# Design review: a minibinder against a bacterial HEPN domain-containing protein

Target sequence: MGGNLITGRGQAAYRLELARGFLEEARQDKVLERWRSAVDGAQLAVENAGKAALALAGQIGRTHNPATQLRRLIGEERFDPAYSEKLERLAELAELLGPDIHVQTDYGDEVEGRTPWELFDEADAGQALVVAEEAVSLANQLISKESHEQ

Starting binder sequence: MSEEQREIIAELYEEVVAEYFEGGGSNEPAELVEYAAERFAEFAPRAVAEFIAANGVPPSSPRVDLVKAILNVIGFHFLRRVRRYARRLR

In silico complex, binder last:
Amino acid sequence: MGGNLITGRGQAAYRLELARGFLEEARQDKVLERWRSAVDGAQLAVENAGKAALALAGQIGRTHNPATQLRRLIGEERFDPAYSEKLERLAELAELLGPDIHVQTDYGDEVEGRTPWELFDEADAGQALVVAEEAVSLANQLISKESHEQ
Amino acid sequence: MSEEQREIIAELYEEVVAEYFEGGGSNEPAELVEYAAERFAEFAPRAVAEFIAANGVPPSSPRVDLVKAILNVIGFHFLRRVRRYARRLR
């Protein structure tokens, strides 16, 4: 009933807020040498950054795989060309930390019998944070640009 | 990732690791990872060039930019897979 009162801009802003929260938690987890948790939080930050961009492009509340939807919308030319480069980069980042990474942070590698804590190290956490920092920055830029256009 | 991208990663991984040891590569993890990175650095530009040739597009085409982005994703996951394997060498 009440969830449909949120506009595309309101949903985008909410998703960006979530992305920032997960990114901050991921940063703290890396400082605490919790590599798996840092990667998990970075992945959630990227996912929500992608969803913020989708909400801004009119795709409210409809995806659990933002990279796929971003690439579809880019291919359908359903957005302002001024956003194209940033959206393409954001889709790429969402595929670097995509659902396959999320499965690994939750379940490890069940075929090889590896726990999530065995799959991720400091390098993985560092790479994941770099990806998440850029993704959140791009989402922020996209939302700020749209607000300018009133 | 697409299933096609996963298949490319798996095939490249198997090929590169096999080539490394058949060529007398050591069990030093850093050597395998460096070898794999160099092999991917050779692979990616060839794949871009083949795409350009097959589709008759200029190098500046947005379609070429998309192929490069896809290759970056493939490279990221390929090298991570090699790195994970290399950590188990003794």

The site on the target, a bacterial HEPN domain-containing protein, was largely helical. It combined nonpolar L96 and I101 with acidic E92, E95, D100 and D124, and included loop residues R114, L119, F120 and D121. The 90-residue binder laid its third helix across this surface, while R6 on its first helix reached target D100.

All complexes described here were modelled, and the outcomes were computed from them, not measured. Each mutant altered the binder and was compared with the running best from which it was made.

## The early turns of helix 3

L66R replaced a leucine that only grazed target R71. The change was predicted to be neutral, and the starting design remained the running best. The arginine formed a salt bridge with target E95 but also lay against the positively charged target R71, so attraction and repulsion may have cancelled.

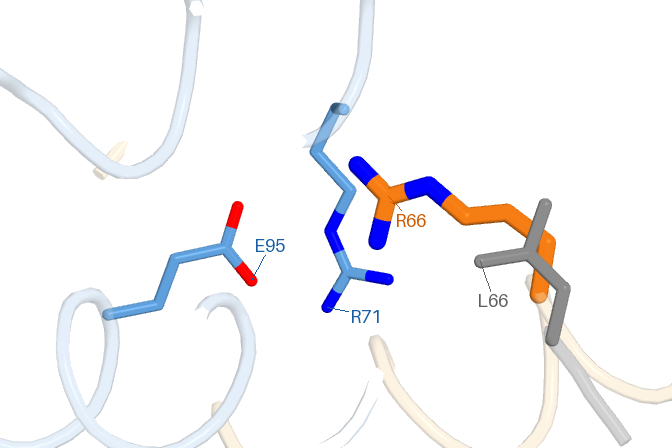
L66R is shown with the old side chain in gray, the new one in orange, and target R71 and E95 in blue. Only one of the repeated predictions is pictured each time, with dashes for its possible hydrogen bonds; only those that persist from model to model count as bonds in the text.

A69S changed an alanine in marginal contact with target R71 and E92. The mutant came out ahead in the prediction and became the running best. Serine hydrogen-bonded to both residues, suggesting that a hydroxyl could engage these charged neighbors while adding little bulk.

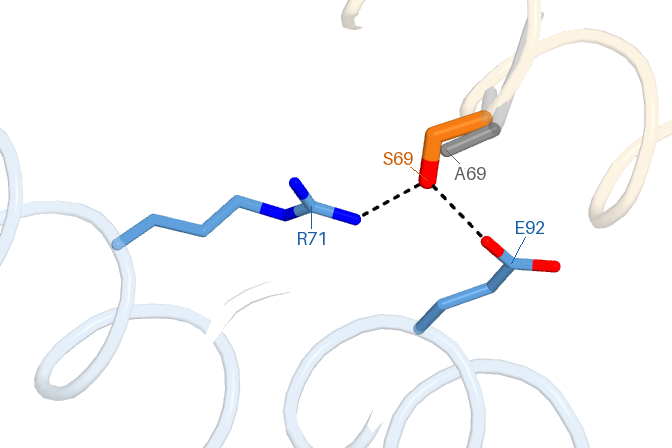
A69S is shown with target R71 and E92.

## The middle and end of helix 3

R80H replaced an arginine that rested against target I101 and F120, hydrogen-bonded to Q104 and paired with D124. It was strongly disfavored by the calculation. The model could not place the mutant reliably, but histidine, shorter and mostly uncharged, probably could not reproduce those interactions.

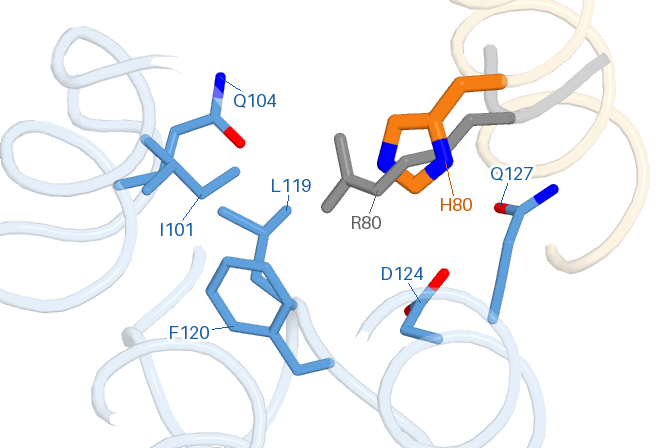
R80H is shown among target I101, Q104, F120 and D124.

R84I exchanged an arginine that hydrogen-bonded to target Q104 and leaned on L119. This mutant was predicted to bind far better and was carried forward with A69S. Isoleucine nestled against target R114 and L119. Elsewhere, binder M1 gained contact with target D100, and binder R88 lost a salt bridge to target E112. A compact nonpolar group plausibly suited the target's leucine and the hydrocarbon stem of its arginine, without bringing like charges together.

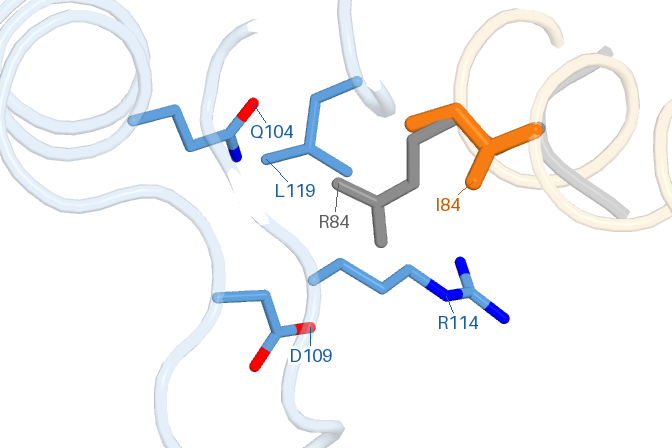
R84I is shown with target Q104, D109, R114 and L119.

H77S removed a ring that contacted target L96 and I101 and hydrogen-bonded to the backbone of E95. The mutant fell far behind in the prediction. Serine made no lasting contact, and binder M1 lost its contact with target D100. The small side chain apparently could not span the gap.

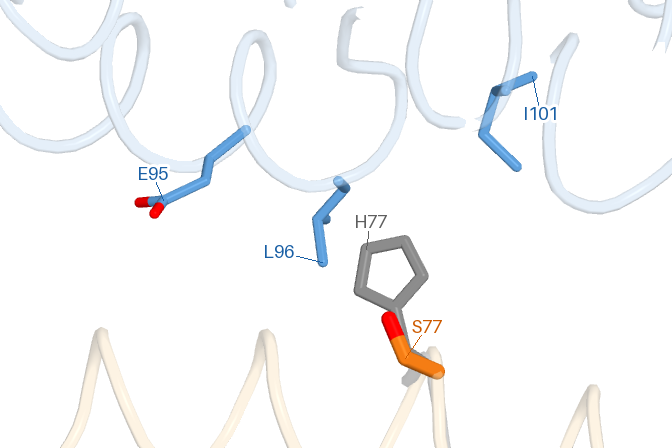
H77S is shown beside target E95, L96 and I101.

F76M put a flexible chain in place of a phenyl ring lying against target L96 and Q127. By the model, it was much less likely to bind. No dependable arrangement emerged, although the result suggested that hydrophobicity alone was insufficient here.

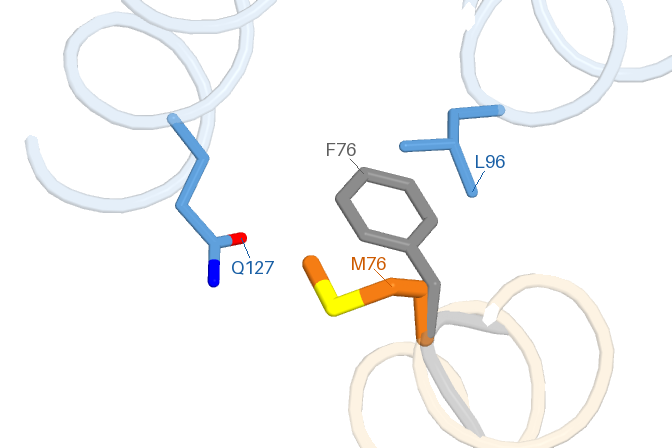
F76M is overlaid on the earlier design's pose, with target L96 and Q127.

F76A cut the same ring back to a methyl group opposite target L96 and Q127. The change was predicted to be strongly deleterious. The binder's placement was again uncertain, and the loss of a broad packing surface was a likely cause.

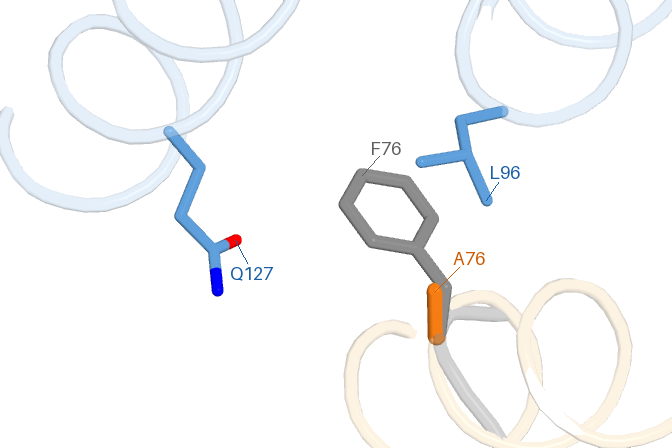
F76A is laid onto the earlier design's pose near target L96 and Q127.

I84W enlarged the side chain that met target R114 and L119. It was predicted to bind worse, so isoleucine stayed. Tryptophan contacted target Q104 and L119 and hydrogen-bonded to the L119 backbone, while binder R80 lost its own bond to that backbone. Binder H77 also lost contact with target I101, and binder M1 with target D100. The large ring seemed to make its contacts at its neighbors' expense.

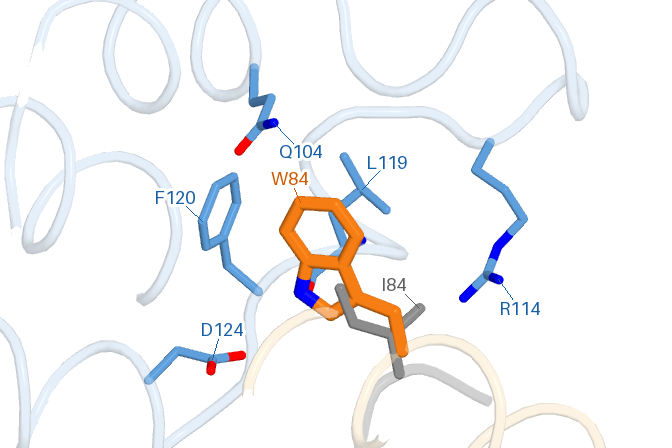
I84W is shown among target Q104, R114, L119, F120 and D124.

R80A truncated the arginine that touched target I101, Q104, F120 and D124 and, in the running best, bonded to the L119 backbone. The calculation heavily disfavored it. No trustworthy complex was obtained, but a methyl group presumably offered neither the reach nor the polar atoms these partners needed.

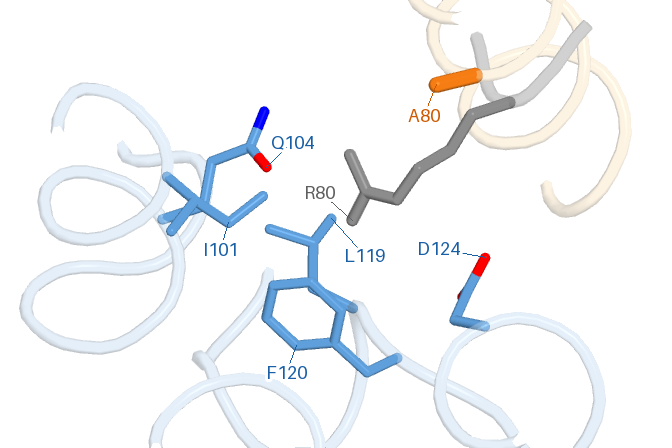
R80A is shown with target I101, Q104, L119, F120 and D124.

## Helices 1 and 3 opposite target D100 and D124

R6M and R83M were made together. Binder R6 had formed a salt bridge with target D100, while binder R83 had paired with target D124 and hydrogen-bonded to Q127. The double mutant came out far behind in the prediction, with no well-defined binding geometry. Removing positive charge opposite an acidic surface may have been responsible, though the changes were not tested separately.

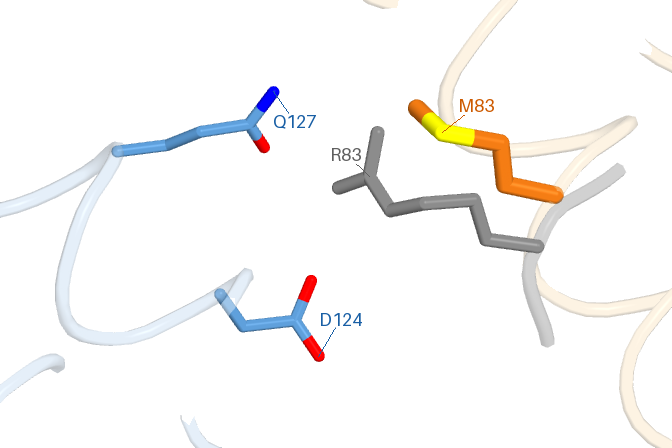
R83M is shown with target D124 and Q127.

R83I, made alone, put a branched hydrocarbon in place of the arginine engaging target D124 and Q127. It was predicted to bind far worse. Its contacts could not be assigned with confidence, but isoleucine's lack of charge and side-chain hydrogen-bond donors offered a likely explanation.

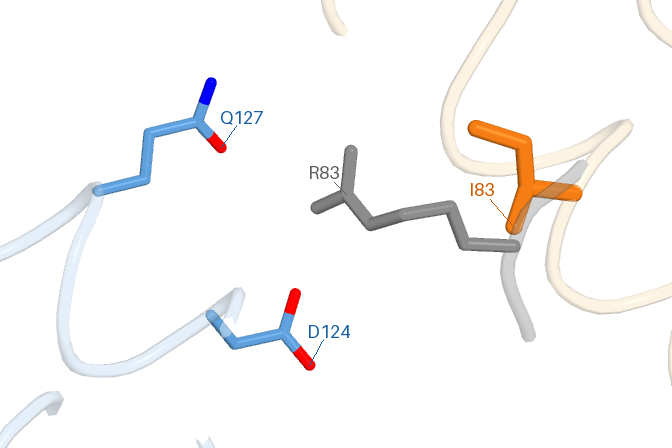
R83I is shown opposite target D124 and Q127.

R83G removed the side chain reaching target D124 and Q127 altogether. The model rated this mutant much less likely to bind and gave no reliable placement. Besides forfeiting the polar contacts, glycine may have loosened the helix.

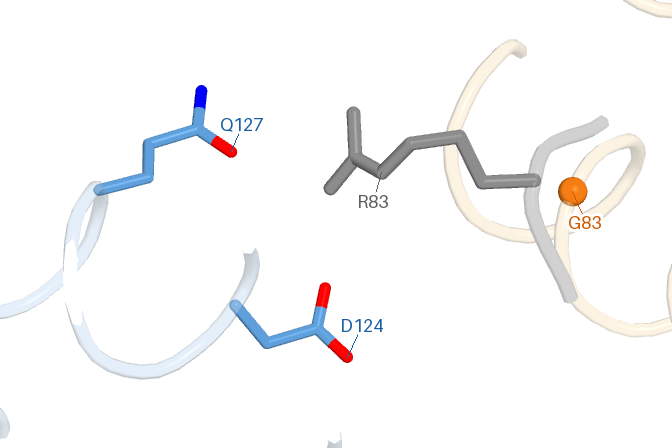
R83G is shown near target D124 and Q127.

R80N substituted a short amide for the arginine spanning target I101, Q104, L119, F120 and D124. It was predicted to be highly deleterious, and the complex was poorly defined. Taken with histidine and alanine, the result suggested that this position needed length and charge as well as hydrogen bonding.

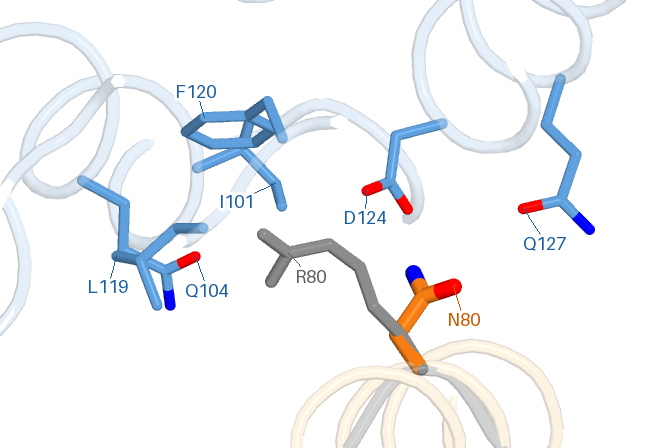
R80N is overlaid on the earlier design's pose, with target I101, Q104, L119, F120 and D124.

## Around target L96, D100 and I101

H77W enlarged the ring that sat against target L96 and I101 and bonded to the E95 backbone. The calculation disfavored it by a wide margin. Tryptophan lay against target D100 and I101 without the backbone bond, while binder R80 lost contact with target I101 and binder M1 with target D100. Together with the serine result, this implied that histidine's size and bonding geometry both mattered.

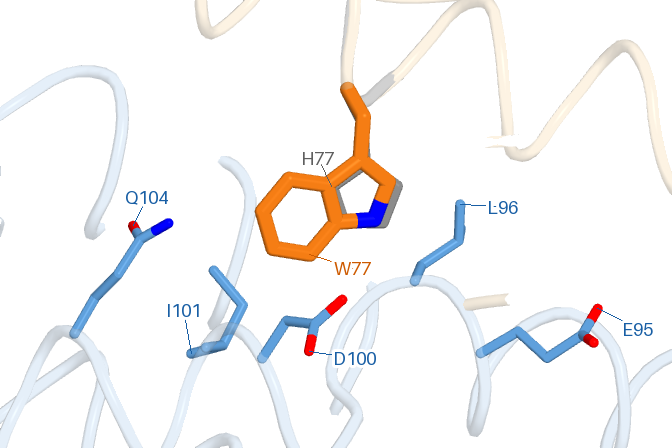
H77W is shown among target E95, L96, D100, I101 and Q104.

F76W and R88H jointly changed the ring against target L96 and Q127 and an arginine lying against the like-charged target R114. The pair was predicted to be neutral and was not kept. Tryptophan contacted target L96, L97 and I101, and histidine touched and hydrogen-bonded to target R114. Another aromatic ring seemed tolerable at binder position 76, although opposing effects of the two changes could have cancelled.

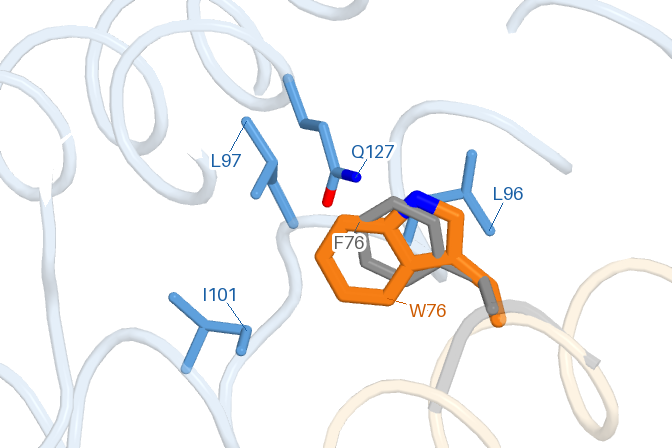
F76W is shown with target L96, L97, I101 and Q127.

R6Y replaced the arginine paired with target D100. The mutant came out about level in the prediction, and arginine was retained. Tyrosine only brushed target D100, which also lost its contact with binder M1. The salt bridge therefore appeared dispensable.

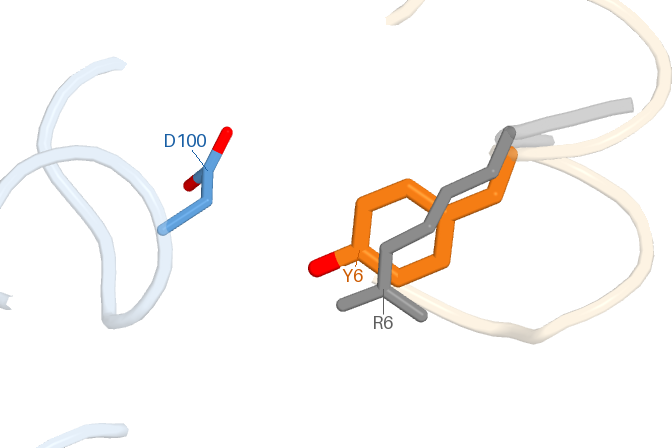
R6Y is shown beside target D100.

## The flanks of the helix 3 interface

D65R and L66R were combined, replacing an aspartate with no persistent target contact and a leucine now resting on target R71. The pair was favored by the calculation and became the running best. Binder R65 only skimmed target E85. Binder R66 lay against target R71 and E88, forming a salt bridge with E88 and bonding to the R71 backbone despite their like charges. Binder V73 also gained contact with target E92.

Added positive charge may have suited this acidic flank. L66R alone had been neutral in the starting design, with a different salt-bridge partner, and D65R was never tested alone, so neither change could take sole credit.

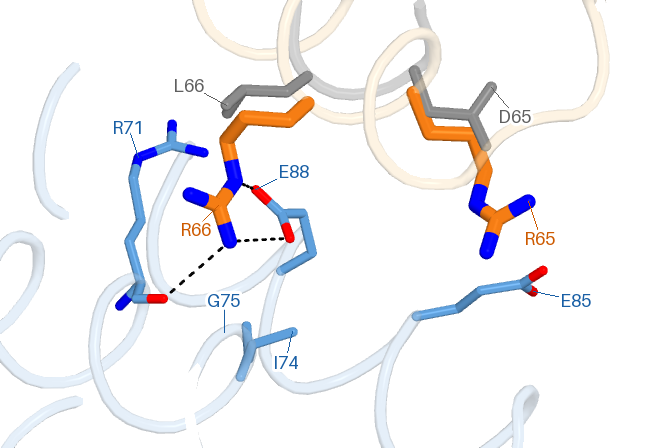
D65R and L66R are shown with target R71, I74, G75, E85 and E88.

R83L exchanged the arginine bonded to target D124 and Q127 for leucine. It was predicted to bind worse. Leucine found no steady partner, again pointing to the value of the polar contacts. The setback was smaller than with isoleucine or glycine, perhaps because leucine suits helices better or because the running best had changed.

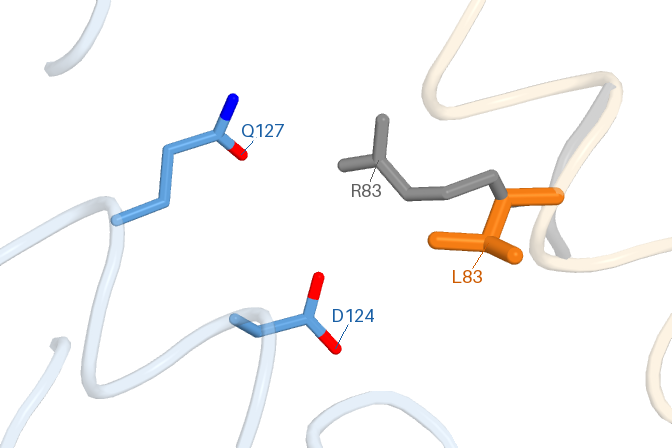
R83L is shown with target D124 and Q127.

F76N and R88Y replaced the ring against target L96 and Q127 and an arginine that touched target R114 and now paired with E118. The mutant finished far behind in the prediction and could not be placed reliably. Loss of the ring fitted the earlier results at binder position 76, but the tyrosine's share remained unknown.

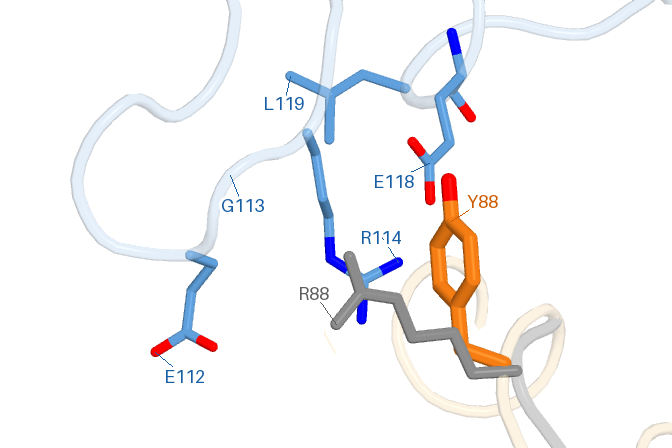
R88Y is overlaid on the earlier design's pose, with target E112, G113, R114, E118 and L119.

## The interface as a whole

The best design overall carried D65R, L66R, A69S and R84I. It was predicted to bind far better than the start, and its interface was modelled with confidence.

Final binder sequence: MSEEQREIIAELYEEVVAEYFEGGGSNEPAELVEYAAERFAEFAPRAVAEFIAANGVPPSSPRVRRVKSILNVIGFHFLRRVRIYARRLR

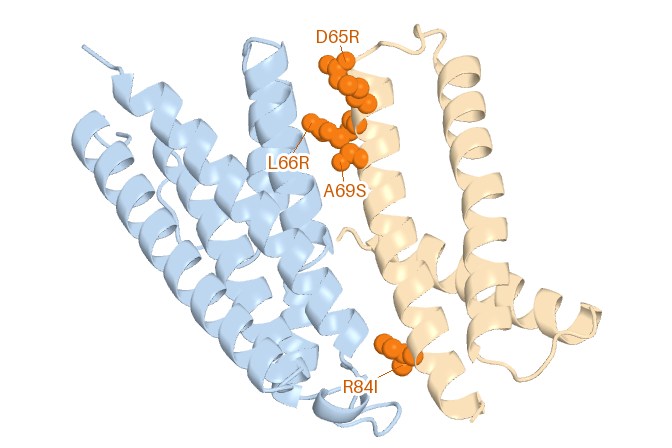
The final complex is shown with the target in pale blue, the binder in pale orange, and side chains that differ from the start as orange spheres.

The predictions favored a helix carried by binder positions 76, 77, 80 and 83. They called for an aromatic ring at 76 against target L96, and histidine at 77 to reach the target's E95 backbone and I101. Arginines were preferred at 80 and 83, both pairing with target D124. Around this core, the calculation favored compact, nonpolar isoleucine at binder position 84, a small hydroxyl at 69, and arginines at 65 and 66 taken together. Binder R6 tolerated tyrosine, while binder N72, V73 and R87 made contacts but were never varied.

The predictions argued against shortening or neutralizing binder R80 and R83, removing the ring at 76, shrinking 77 to serine, and putting a side chain as bulky as tryptophan at 77 or 84.